Designing a minibinder against a cyclic nucleotide-binding protein

The surface this binder covers is mostly helical, a stretch of methionines, leucines and other nonpolar side chains interspersed with charged ones. It belongs to a cyclic nucleotide-binding domain-containing protein from a Rhodospirillaceae bacterium.

Target sequence: MSVVDQSPHDSWADSTMAEGNESGSALQILKPDEILFGEGEVGNVAFVVESGTIEISRLSGERPVILAELERGSIFGEMALIDDQPRSATARASRETLVRKIGKKEFLQHLRSSPEAAFEMMQQLVGIIRNLNDKVCLDSWQGGEISDQADAD

The binder has 89 residues and meets the target mainly through its first and fourth helices.

Starting sequence: QADPLTRAVERQVRELRAVPRSDDPEAMRRFSRRVLEEKRPYLTREQQRRAERYMRRFQSEDDPEDRIFLFFLFFMIILYAILQRLLAQ

All structures and outcomes here come from comparing computer predictions, not from measurements. Each round mutates the reference, the best binder so far, which is replaced only when a variant improves on it. Mutated residues are always the binder's, and the partners they touch are the target's.

Round 1 changes leucine 86, which grazes target Ile129 and Asn133, to arginine. Predicted binding is about the same. The arginine only brushes Leu132 and Asn133, suggesting a peripheral position with room for a long, charged side chain.

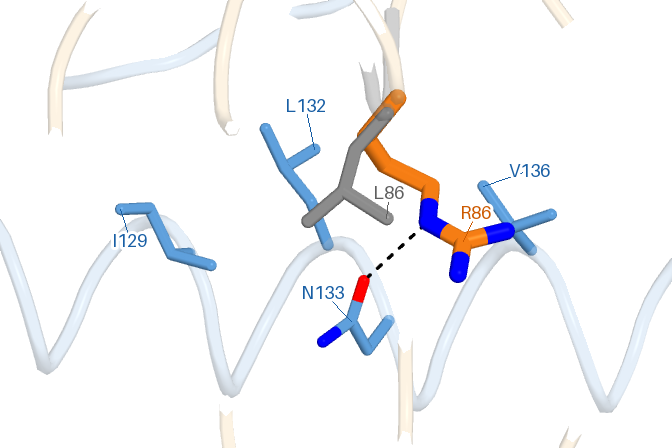
Leucine 86 to arginine, with the old side chain gray, the new one orange, and target Ile129, Leu132, Asn133 and Val136 blue. Each close-up shows one of several predicted models, with close polar atoms joined by dashes; the description keeps to bonds found in a majority of the models.

Round 2 combines glutamate 10 to isoleucine with phenylalanine 69 to glycine. Glu10 forms a salt bridge with target Arg130, while Phe69 rests against Leu108, Leu111 and Arg112. The variant is predicted to bind worse. Ile10 touches Arg130 without pairing charges, and Gly69 has no steady contact. Either loss could be responsible.

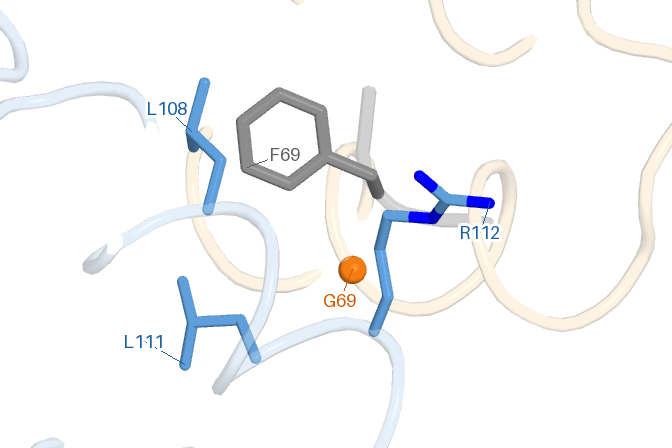
Phenylalanine 69 to glycine, beside target Leu108, Leu111 and Arg112.

Round 3 takes leucine 87 to methionine and glutamine 89 to isoleucine. Leu87 sits against target Arg58, Leu67 and Leu132, and Gln89 has no steady partner. Predicted binding is weaker. Methionine keeps the same neighbors and Ile89 skims Ser60, so the contacts don't explain the drop.

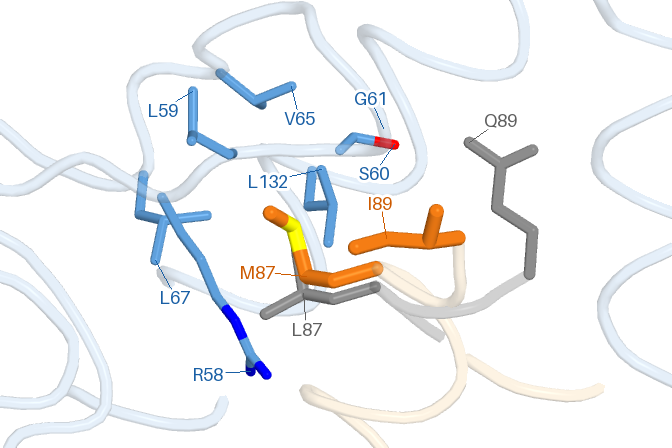
Leucine 87 to methionine and glutamine 89 to isoleucine, near target Arg58, Ser60, Leu67 and Leu132.

In round 4, arginine 17, which pairs with target Glu116 and leans on Phe119, goes to isoleucine. This design is predicted to bind worse. Ile17 hardly reaches Phe119 and Gln123, and new packing elsewhere apparently cannot replace the long, positive side chain.

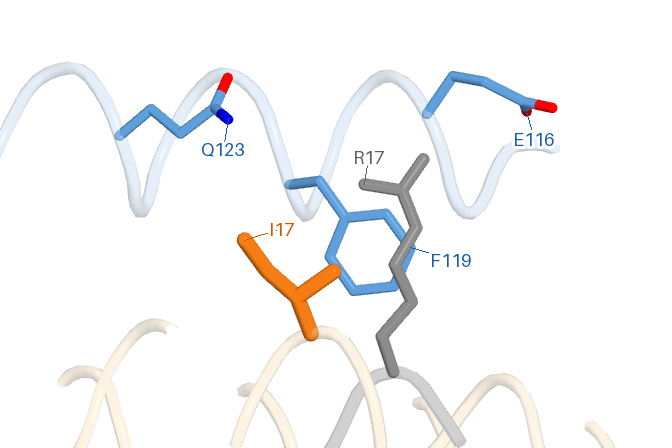
Arginine 17 to isoleucine, with target Glu116, Phe119 and Gln123.

Round 5 changes that same arginine 17 to lysine, and glutamate 46, which has no steady contact, to aspartate. Predicted binding is essentially unchanged. Lys17 loses the salt bridge but stays on target Phe119, while Asp46 grazes Gln85. Reaching Phe119 may matter more than pairing with Glu116.

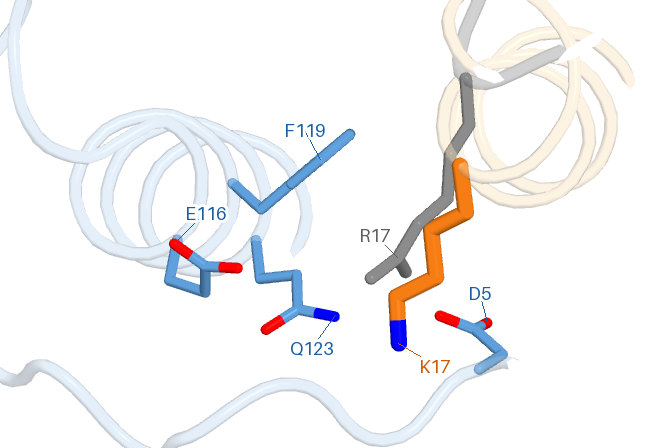
Arginine 17 to lysine, with target Glu116, Phe119 and Gln123.

Round 6 mutates glutamate 10 to aspartate, leucine 79 to valine, tyrosine 80 to glutamine and leucine 86 to valine. Besides the Arg130 bridge and Leu86's light contacts, this involves Leu79's packing against target Met122, Leu125 and Val126, and Tyr80's against Met79. Predicted binding holds about level. The binder shifts, Asp10 and Gln80 hydrogen-bond to Asn133 and Asp83 respectively, and Val79 meets Leu125 and Ile129. Gains may simply offset losses.

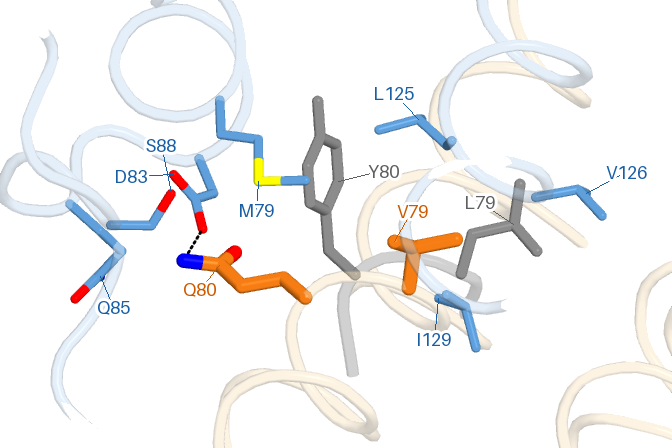
Tyrosine 80 to glutamine and leucine 79 to valine, near target Met79, Asp83, Leu125 and Ile129.

Round 7 changes tyrosine 80, on target Met79, to lysine, and leucine 83, on Ile129, to methionine. Predicted binding weakens. Lys80 gains a salt bridge with Asp83, but Met83 makes only glancing contacts, and the shifted binder loses its bridge to Arg130. The new charge pair seems not to cover those costs.

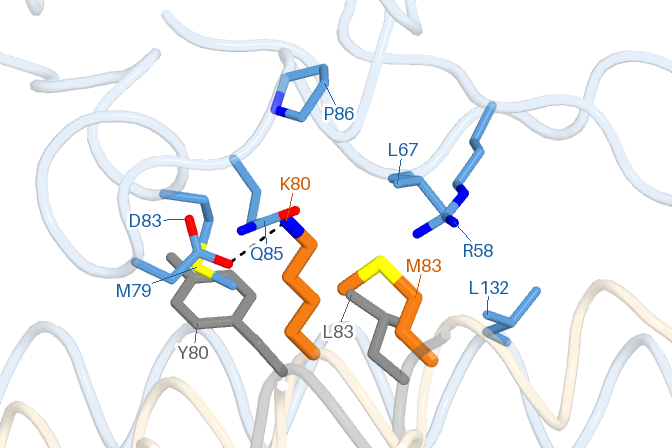
Tyrosine 80 to lysine and leucine 83 to methionine, near target Met79, Asp83 and Leu132.

Round 8 takes threonine 6, which touches target Arg130 and hydrogen-bonds to Asn133, to tryptophan. The variant is predicted to bind better and becomes the reference. Trp6 spreads across Ile129, Arg130 and Asn133, while binder Glu10 trades its salt bridge for contact with Val126. The broad ring probably buries surface that threonine leaves exposed.

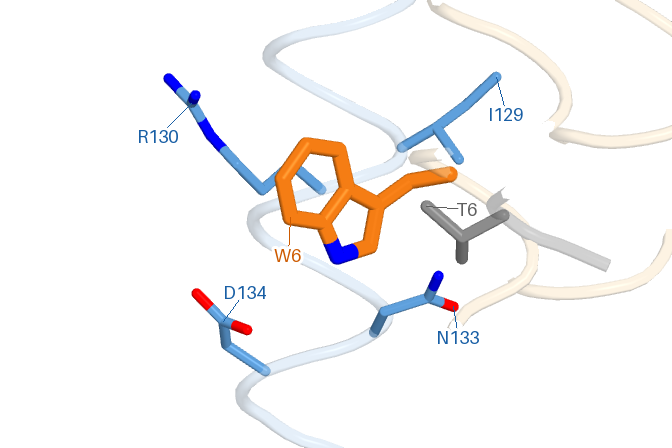
Threonine 6 to tryptophan, with target Ile129, Arg130 and Asn133.

Round 9 mutates leucine 86, now against target Ile129, to aspartate, and leucine 87, against Arg58, Leu67 and Leu132, to methionine. Predicted binding is far weaker, and the binder cannot be placed reliably. A short, negative side chain beside nonpolar Ile129 is a plausible cause, though Met87 also featured in round 3's decline.

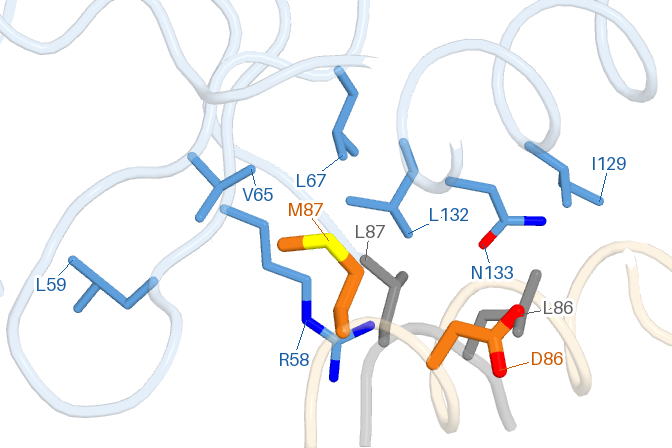
Leucine 86 to aspartate and leucine 87 to methionine, near target Arg58, Leu67, Ile129 and Leu132.

Round 10 changes leucine 5 to valine, leucine 16 to lysine, arginine 21 to glycine and arginine 50 to glutamate. Leu16 covers target Phe119 and Met122, Arg50 pairs with Asp83, and the others touch little or nothing. The design is predicted to bind worse. The binder moves, Lys16 pairs with Glu116, and Glu50 scarcely meets Asp83. Lost nonpolar packing and charge repulsion could both contribute.

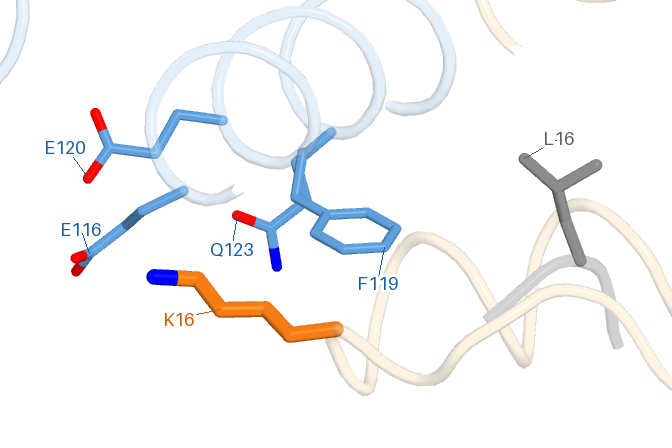
Leucine 16 to lysine near target Glu116 and Phe119, with the old binder overlaid on the new pose.

Round 11 takes phenylalanine 69 and methionine 76 each to leucine. Phe69 lies on target Leu108, Leu111 and Arg112, and Met76 on Ile82, Met121, Met122 and Leu125. Predicted binding is stronger, and both mutations carry forward. Leu69 keeps Leu111, Leu76 lets go of Leu125 only, and binder Glu65 and Leu73 pick up Arg112 and Leu108. The leucines may together let the helix settle more snugly.

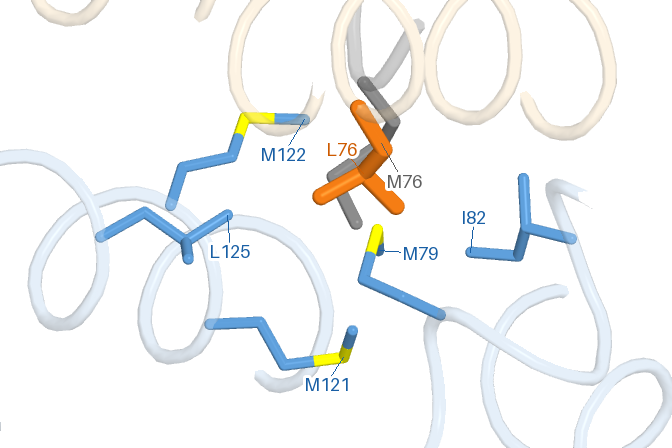
Methionine 76 to leucine, among target Ile82, Met121, Met122 and Leu125.

Round 12 changes glutamate 10, now resting on target Val126, to glutamine. The variant is predicted to bind far worse, with no dependable placement. That contact doesn't explain so large an effect, but aspartate's acceptance in round 6 suggests the negative charge matters.

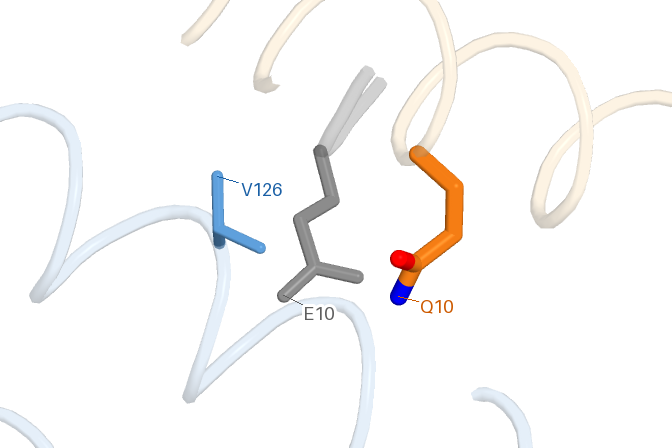
Glutamate 10 to glutamine beside target Val126, with the variant overlaid on the earlier pose.

Round 13 mutates arginine 17 to glutamate, phenylalanine 75 to tyrosine, leucine 79 to glutamine and leucine 86 to phenylalanine. Arg17 holds target Glu116 and Phe119, while the others line Met122, Leu125, Ile129 and Leu132. Predicted binding is much weaker. In a shifted pose, Glu17 hydrogen-bonds to Gln123 instead, Tyr75 stays on Met122, Gln79 leaves it, and Phe86 loses Ile129. Charge reversal and thinner packing probably share the blame.

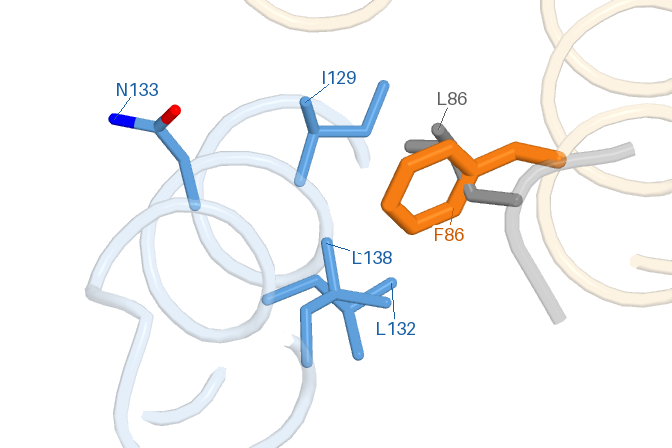
Leucine 86 to phenylalanine, with target Ile129, Leu132 and Asn133.

Round 14 pairs arginine 50 to threonine with arginine 53 to lysine. Arg50 grips both the side chain and backbone of target Asp83, whereas Arg53 has no steady partner. This variant is predicted to bind worse. Neither replacement keeps in touch with the target, so losing Asp83 is the likelier cause.

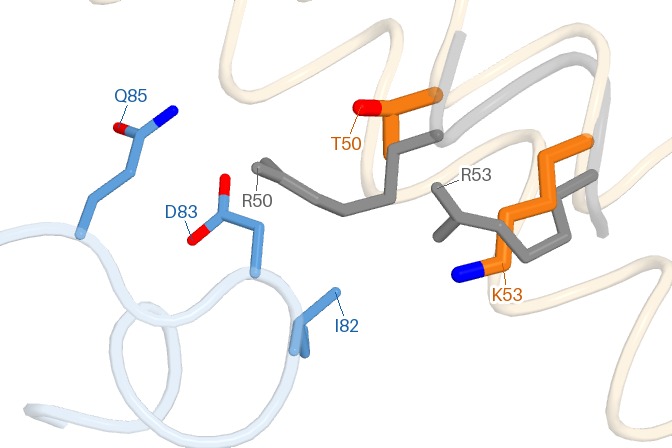
Arginine 50 to threonine and arginine 53 to lysine, near target Ile82, Asp83 and Gln85.

Round 15 combines glutamate 10 to glutamine, at target Val126, with leucine 79 to alanine, at Met122 and Leu125. Predicted binding is far weaker, and no trustworthy complex emerges. Gln10 does this alone, so alanine's effect cannot be separated out.

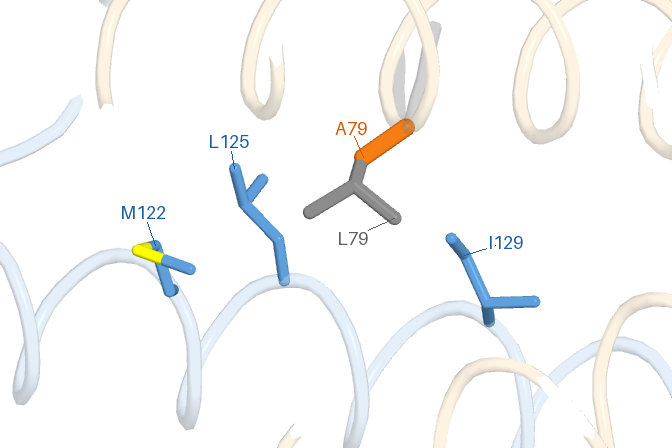
Leucine 79 to alanine, with target Met122, Leu125 and Ile129.

Round 16 changes aspartate 3 to glutamate, threonine 44 to serine, isoleucine 77 to valine and tyrosine 80 to histidine. The first two lack steady contacts, Ile77 touches target Ile82, and Tyr80 meets Met79 and hydrogen-bonds to Ser88. The design is predicted to bind better, and all four mutations join the reference. His80 hydrogen-bonds to Glu78 and nestles against Met79 and Leu125, while Val77 touches lightly and the others stay clear. Histidine's compact, polar ring may help, but it is never tested alone.

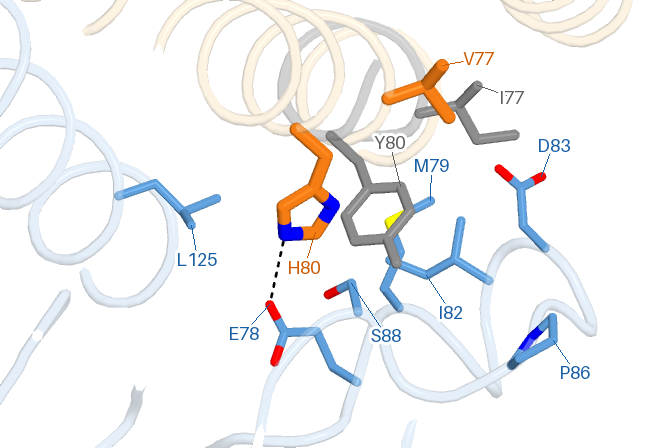
Tyrosine 80 to histidine and isoleucine 77 to valine, near target Glu78, Met79, Ile82 and Leu125.

Round 17 takes tryptophan 6, spanning target Ile129, Arg130 and Asn133, to leucine. Predicted binding is weaker. Leu6 loses Ile129 and a backbone hydrogen bond to Asn133. Binder Glu3 and Glu10 gain salt bridges to Arg130, but the larger ring appears to be worth more.

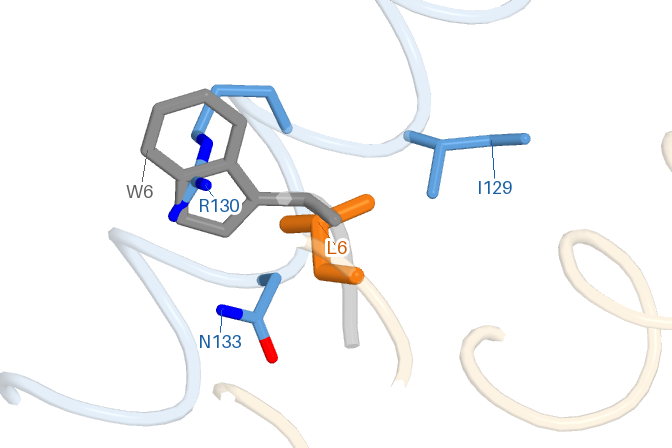
Tryptophan 6 to leucine near target Ile129, Arg130 and Asn133, with the old binder overlaid on the new pose.

The best design is that of round 16, which also carries Trp6, Leu69 and Leu76 and is predicted to bind far better than the start.

Final sequence: QAEPLWRAVERQVRELRAVPRSDDPEAMRRFSRRVLEEKRPYLSREQQRRAERYMRRFQSEDDPEDRILLFFLFFLVILHAILQRLLAQ

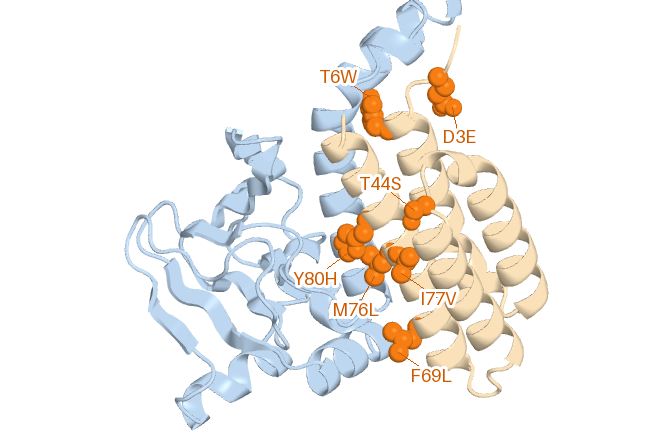
The final complex, with the target pale blue, the binder pale orange and side chains that differ from the start as orange spheres.

For this target, the predictions favor a nonpolar face on the binder's fourth helix. Leu69, Phe72, Leu76, Leu79, Leu83 and Leu87 follow the target's surface from Leu108 past Met122 to Leu132, with His80 offering a hydrogen bond to target Glu78. Around that face, they favor a large aromatic at binder position 6, an acid at 10, a nonpolar residue at 16, a long positive side chain at 17 and arginine at 50, opposite target Asp83. They disfavor shrinking Trp6 or Arg17 and neutralizing Glu10. On the less certain evidence of combined mutations, they also disfavor glycine at 69, methionine at 87, and acids at 17, 50 or 86.